The target is an MD-2-related lipid-recognition domain-containing protein from spiders of the superfamily Araneoidea. Its site spans several beta strands and the loops around them, and the binder is a 63-residue minibinder with an N-terminal loop and two helices. All structures and binding effects here are computed, not measured.

Target sequence: MYLKALFFALVINYAASEQVPFVPCKGQSAVLSVAITPCNSKQIEGWKTCLLPHESRVRVEAAVLAPFSASQLEVVASANLNGHTIPLPNSGSNPCLENITPGCPVKEDRMYIFTFHFDVLKYYPSGRMQILFLVRDKKSKRNIGCVKLPVVIRGH

Starting binder: QLLPKFSPRQLDRIRRGLDDFRRELARRRRRRHHGHDRDRDRRAARALPRAERAYDEYRAELA

The two are predicted to dock like this:
Amino acid sequence: MYLKALFFALVINYAASEQVPFVPCKGQSAVLSVAITPCNSKQIEGWKTCLLPHESRVRVEAAVLAPFSASQLEVVASANLNGHTIPLPNSGSNPCLENITPGCPVKEDRMYIFTFHFDVLKYYPSGRMQILFLVRDKKSKRNIGCVKLPVVIRGH
Amino acid sequence: QLLPKFSPRQLDRIRRGLDDFRRELARRRRRRHHGHDRDRDRRAARALPRAERAYDEYRAELA
């Protein structure tokens, strides 16, 4: 049992951080770049797509130029799988606590790094999915940054 | 999918934002930080070169 856990950890750690293409949300892109860690990428239908193993912990990092100033922010995070939208565990959280560098408040025309983690649970189906990450002003519901990320949950 | 398209004015604002962010990270390194703040700053320091490369690509597409 101990050796199997170490072996799985080594396999997961082979994948490096990779900058990935993303789909901007409607309205305006304030997001400059996105990286996923780990990312074992393949070209799938012309897209550099991360293959994410089950039971992995995934970090998503986005560079964002704030389009306006806001002090109270909230996360909306979901997965779209075969037309179904499923909220991710960090949805509704306060990103100002530990997910924004240098921190809140965010100020118009200043750059921020948003960092999010999620676990690829064992029961998630293998296959393609699209992950939405959105940070918005809690009061006005206006988006600070928003991306859709095509990924693949690895079947084998 | 294609990178976002930015106007020259947007790219100028992005350049200034990147420069400001680099200076902010330098200031934070001079202050002692522990735990979560230090880890966030280290990740941000690694993310900044990726963002600067993206900016260069956007600028090149404009030319």

At the start, binder Phe6, Ile14, Leu18 and Tyr58 gather around target Leu32, while binder Phe21, Ala44 and Ala47 cover target Ile113. Every swap is made in the binder, and each design is compared with the template, the best design so far.

Under Asp20Tyr and Phe21Tyr, both in the first helix, predicted affinity drops sharply. Binder Tyr20 hydrogen-bonds to target Arg110, which the aspartate only grazed. Binder Tyr21 keeps the phenylalanine's contacts with target Thr101, Pro102, Met111 and Ile113. Its hydroxyl may be costly to bury in this largely nonpolar patch, though the two swaps cannot be separated.

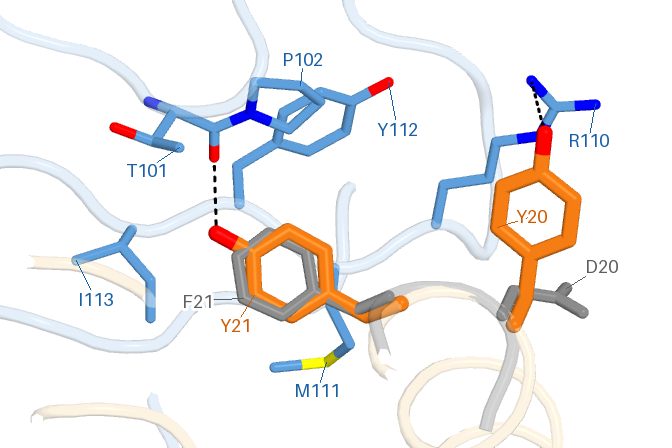
Phe21Tyr and Asp20Tyr, with old side chains gray, new ones orange, and target residues, including Pro102, Arg110, Met111 and Ile113, blue. Here and below, any dashes link polar atoms that lie close in one sampled model; the text follows the consensus of the predictions, so the two can differ.

The Phe21Leu, Ala44Gly variant brings a predicted affinity gain. Binder Leu21 holds target Pro102, Met111 and Ile113 but releases Thr101, and binder Gly44, on the second helix, largely withdraws from Thr101 and Ile113. Binder Arg40 gains packing on target Ile100 and a backbone hydrogen bond to Thr101, so smaller side chains may let this target loop settle closer. This design becomes the template.

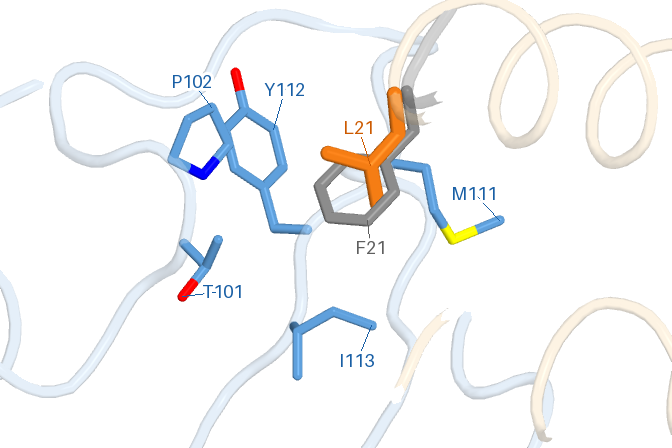
Phe21Leu beside target Thr101, Pro102, Met111 and Ile113.

Arg13Tyr, Arg28Gln and Ala51Leu together seem to hurt predicted binding badly. In the template, binder Arg13 forms a salt bridge with target Asp109, binder Arg28 rests on target Pro102, and binder Ala51 lies just off the target's strands. Losing the charge pair or crowding the strands could matter, but the variant cannot be placed reliably, so its contacts are unknown.

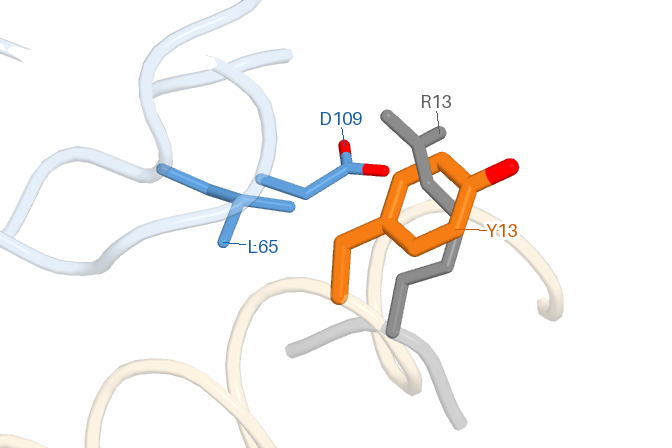
Arg13Tyr, laid onto the template's pose, near target Leu65 and Asp109.

Modelled with the target, the Leu3Ser, Arg40Lys variant seems no different as a binder. Binder Ser3 merely brushes target Pro21 and Phe22. Binder Lys40 loses the arginine's hydrogen bonds to the target backbone at Leu97 and Pro102 but keeps those to Ile100 and Thr101, which apparently suffice. The template stays.

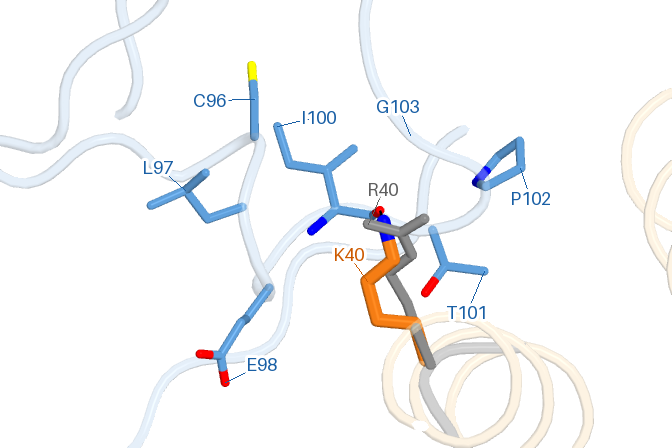
Arg40Lys beside the target stretch from Cys96 to Gly103.

In the Ile14Leu, Ala47Glu variant, the computed interaction is preserved. Binder Leu14 keeps target Leu32 and adds Leu65. Binder Glu47 still meets target Ile113 but brings its negative charge close to target Glu61. Added packing may offset repulsion, or both effects may be small. Neither swap is kept.

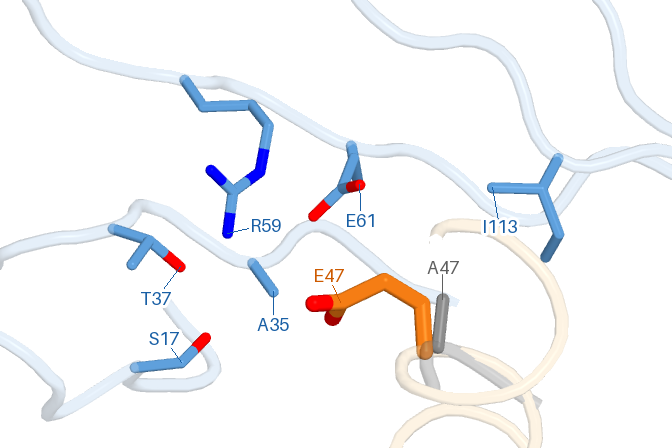
Ala47Glu near target Arg59, Glu61 and Ile113.

Under Leu3Ser and Ala26Asp, predicted affinity holds steady. Neither position, one in the loop and one in the first helix, has a lasting contact with the target before or after. That probably explains the tolerance, and the template is unchanged.

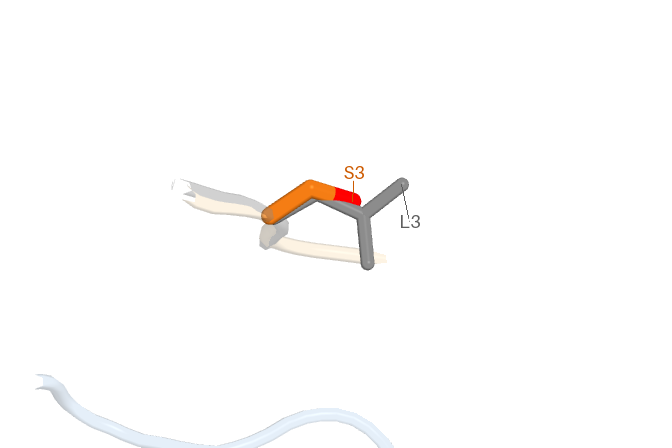
Leu3Ser, with no target residue near enough to draw.

The Asp20Glu, Arg43Met, Arg50Phe variant comes out level in predicted affinity. Binder Glu20 retains the template's salt bridge to target Arg110, while binder Met43 gives up a hydrogen bond to the backbone of target Glu98. Binder Phe50 loses a salt bridge to target Glu61 and a hydrogen bond to target Ser17, but spreads onto target Glu18 and Gln19. Packing may compensate for the polar bonds, and nothing is carried forward.

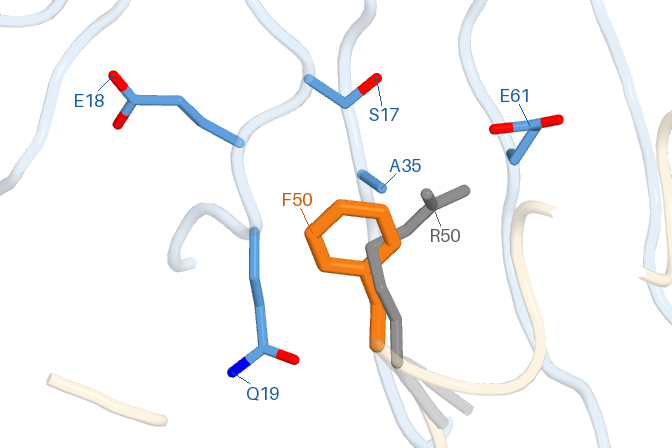
Arg50Phe among target Ser17, Glu18, Gln19, Ala35 and Glu61.

Gln1Met, Leu21Phe and Gly44Leu appear to damage modelled binding severely. No dependable pose emerges to show new contacts. In the template, binder Leu21 and Gly44 both face target Ile113, so enlarging both plausibly overfills the space. Binder Gln1 has only glancing contacts to lose.

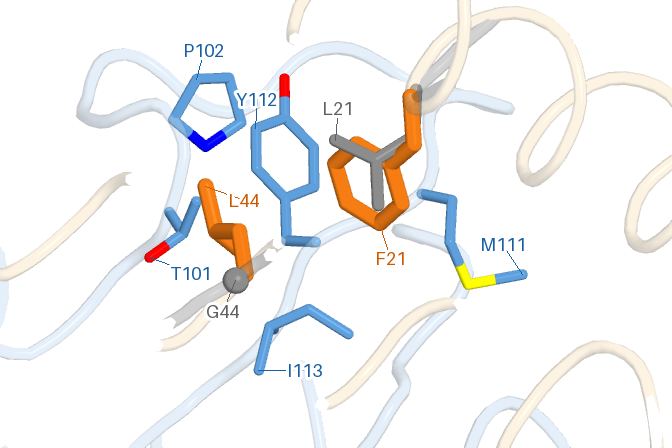
Leu21Phe and Gly44Leu, laid onto the template's pose, near target Thr101, Pro102, Met111 and Ile113.

The Pro4Val, Asp20Ala, Ala54Trp variant is modelled as a much weaker binder. Binder position 4 moves from target Phe22 to Pro24 and Ser29, and binder Ala20 cannot form the salt bridge to target Arg110. Binder Trp54 presses on target Leu32 and Ser33, while binder Leu18 and Tyr58 lose their hold on that leucine. The large ring may be displacing its neighbours.

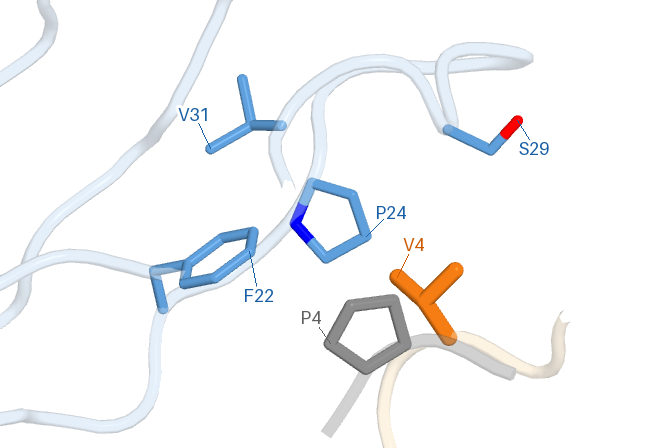
Pro4Val near target Phe22, Pro24, Ser29 and Val31.

In the Leu2Tyr, Ile14Leu, Ala51Gly variant, the predicted interaction is greatly weakened, and the complex is too uncertain to read. Ile14Leu was tolerated earlier, which points toward the other swaps. Tyrosine might disturb the contact of binder Leu2 with target Trp47, and glycine might loosen the second helix.

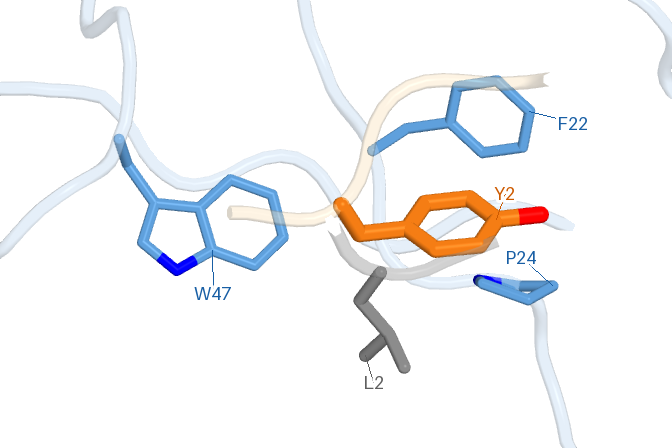
Leu2Tyr near target Phe22, Pro24 and Trp47.

Under Phe6Ile, Leu18Val and Ala54Phe, computed affinity falls steeply. The smaller binder Ile6 and Val18 no longer reach target Leu32, while binder Phe54 lies across the target's strands around Ser33 and Ala63. The binder shifts, and its Leu21 leaves target Met111 and Ile113. The ring's new contacts apparently cannot replace the original hydrophobic fit.

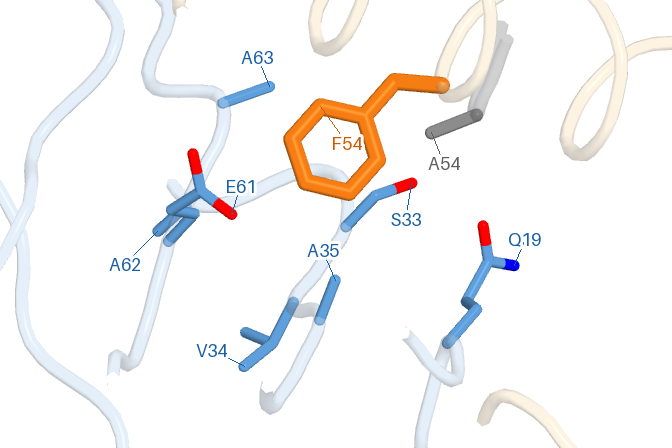
Ala54Phe, with the old binder laid onto the new pose, near target Ser33, Ala35, Glu61 and Ala63.

The Leu3Ser, Pro4Gln, Arg13Lys variant yields a gain in predicted affinity. Binder Ser3 now hydrogen-bonds to the backbone of target Phe22. Binder Gln4 keeps the proline's contact with Phe22, adds target Pro24 and Ser29, and hydrogen-bonds to the backbone of target Val31. Binder Lys13 maintains the salt bridge to target Asp109. Since earlier designs with Leu3Ser were neutral, replacing the rigid proline may be what lets the loop engage, though no design isolates it. All three swaps enter the template.

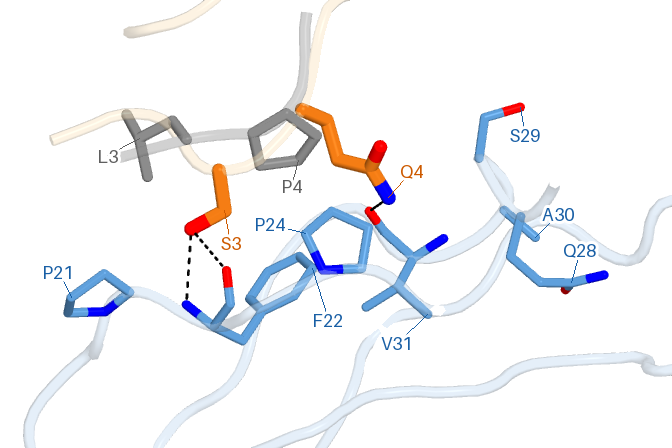
Pro4Gln and Leu3Ser beside target Phe22, Pro24, Ser29 and Val31.

Lys13Arg, Arg29Ala and Glu61Ala look neutral for predicted binding. Either positive side chain at binder position 13 pairs with target Asp109, and binder positions 29 and 61 have no persistent partner on the target. This suggests that the previous gain came from the loop swaps. The template is retained.

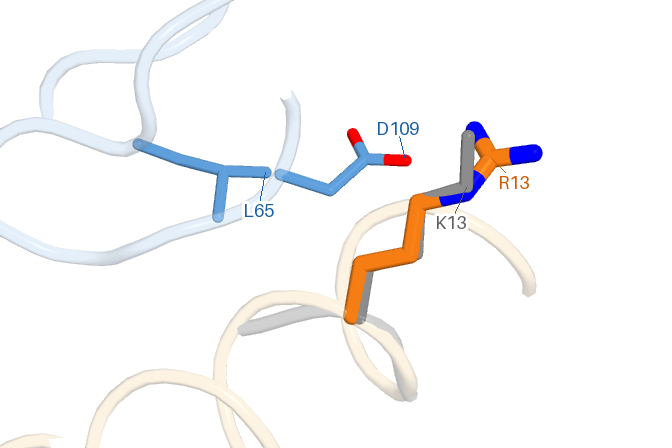
Lys13Arg near target Leu65 and Asp109.

Modelled in complex, the Gln1Glu, Ile14Ala, Ala51Thr variant is seemingly a weaker binder. Binder Glu1 loses the glutamine's contact with target Pro21, and binder Ala14 hardly reaches target Leu32, Leu65 and Met111, which the isoleucine covered. Binder Thr51 gains target Ala63, but binder Gln4 loses its bond to target Val31. Lost hydrophobic packing is a likely contributor.

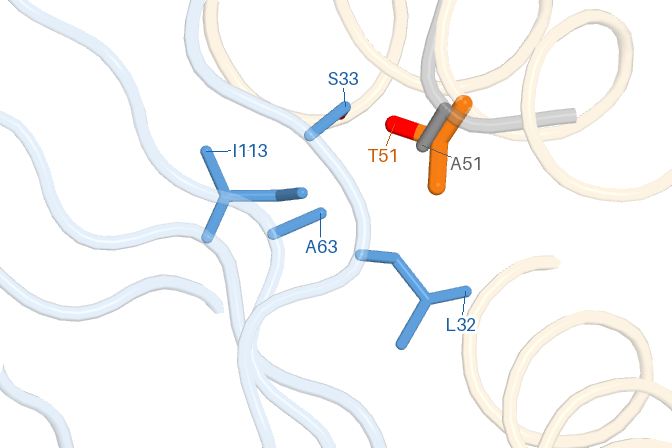
Ala51Thr near target Leu32, Ser33, Ala63 and Ile113.

In the Gly44Ala, Glu61Ala variant, the modelled interaction is about as strong as before. Binder Ala44 again meets target Thr101 and Ile113, while binder Arg40 loses its packing on target Ile100 and its backbone bond to Thr101. Binder position 61 stays out of contact. This even trade suggests that Phe21Leu mattered more than Ala44Gly in their shared gain. The template keeps its glycine.

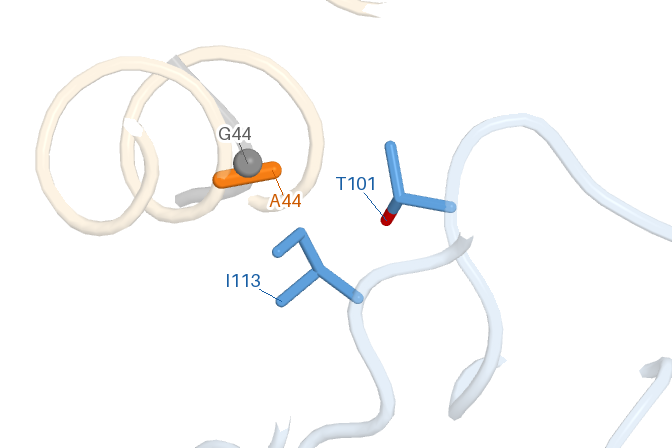
Gly44Ala beside target Thr101 and Ile113.

Under Lys13Arg, His36Asn and Ala54Leu, expected affinity is essentially unchanged. The salt bridge to target Asp109 persists, binder Asn36 loses the histidine's hydrogen bond to target Glu98, and binder Leu54 touches target Ser33 as well as Leu32. Leucine appears to fit where aromatic rings may not, but these swaps are not adopted.

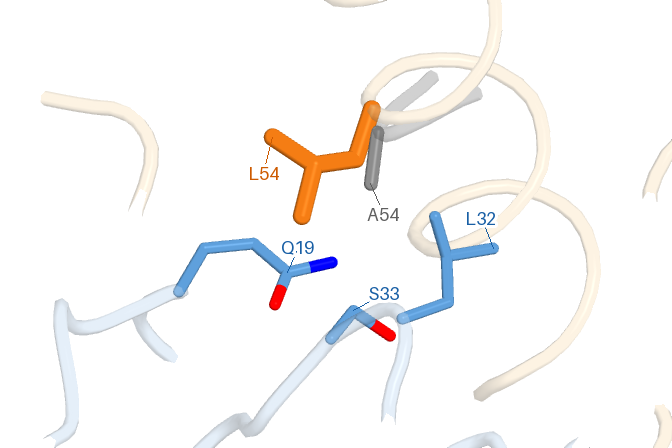
Ala54Leu near target Gln19, Leu32 and Ser33.

The Lys13Arg, Arg40Lys variant matches the template in predicted affinity and does not replace it. Binder Arg13 pairs with target Asp109, and binder Lys40 hydrogen-bonds to the target backbone at Ile100 instead of Pro102. Both positions seem to accept either long, positive side chain.

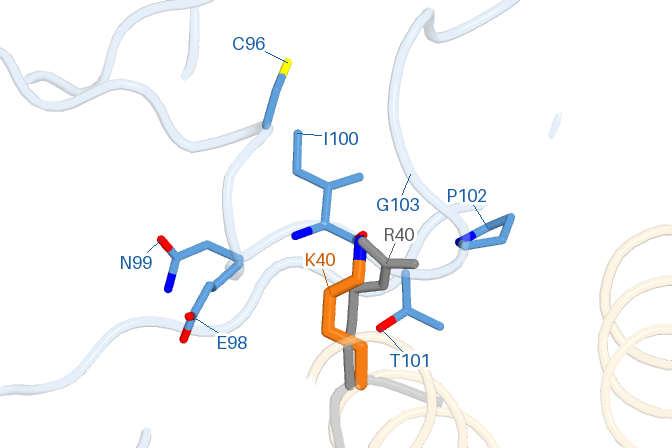
Arg40Lys beside target Glu98, Ile100, Thr101 and Pro102.

Leu21Tyr with Ala51Ile seems to cost a great deal of predicted binding. Binder Tyr21 adds target Thr101 to the leucine's contacts, and binder Ile51 reaches target Ala63 and Ile113. Meanwhile, binder Ile14, Ala47 and Arg50 lose contacts with target Met111, Ile113 and Gln19, respectively. Extra bulk at either position may prop the surfaces apart.

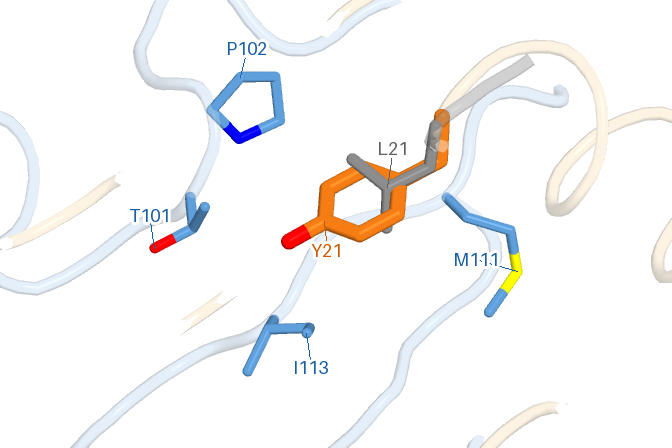
Leu21Tyr among target Thr101, Pro102, Met111 and Ile113.

The best design overall carries Leu3Ser, Pro4Gln, Arg13Lys, Phe21Leu and Ala44Gly. It is predicted to bind far better than the starting design, and its interface is modelled with confidence.

Final binder: QLSQKFSPRQLDKIRRGLDDLRRELARRRRRRHHGHDRDRDRRGARALPRAERAYDEYRAELA

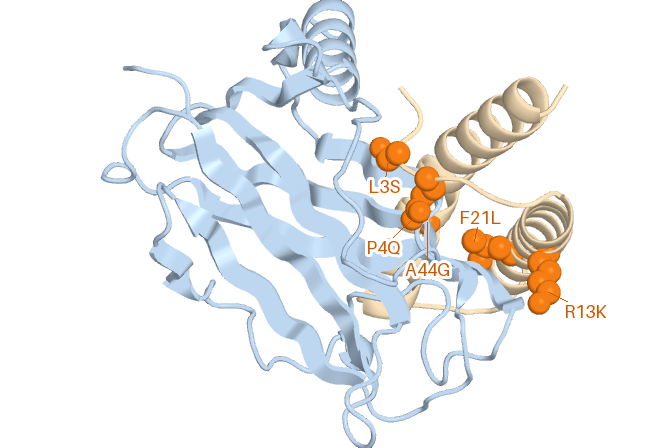
The whole final complex, with the target pale blue, the binder pale orange and side chains that differ from the start as orange spheres.

The predictions favor a close hydrophobic fit over target Leu32, Leu65, Pro102, Met111 and Ile113. Binder Phe6, Ile14, Leu18, Leu21 and Tyr58 supply it, with leucine also tolerated at 14 and apparently preferred to aromatic rings at 21. The facing side of the binder's second helix does best with modest side chains: glycine or alanine at 44, alanine at 51, and alanine or leucine at 54.

Around that core, the predictions favor binder Ser3 and Gln4, which hydrogen-bond to the target backbone, a positive residue at 13 opposite target Asp109, and arginine or lysine at 40 against the target loop around Ile100. Aspartate or glutamate at binder position 20 suits target Arg110.

The binder changes to avoid are shrinking positions 6, 14 or 18, placing tyrosine at 21, leucine at 44 or an aromatic ring at 54, and replacing Ala51. Each was seen only alongside other swaps, so these cautions are inferences. Together they suggest that a new contact is worth little when it dislodges the packing already in place.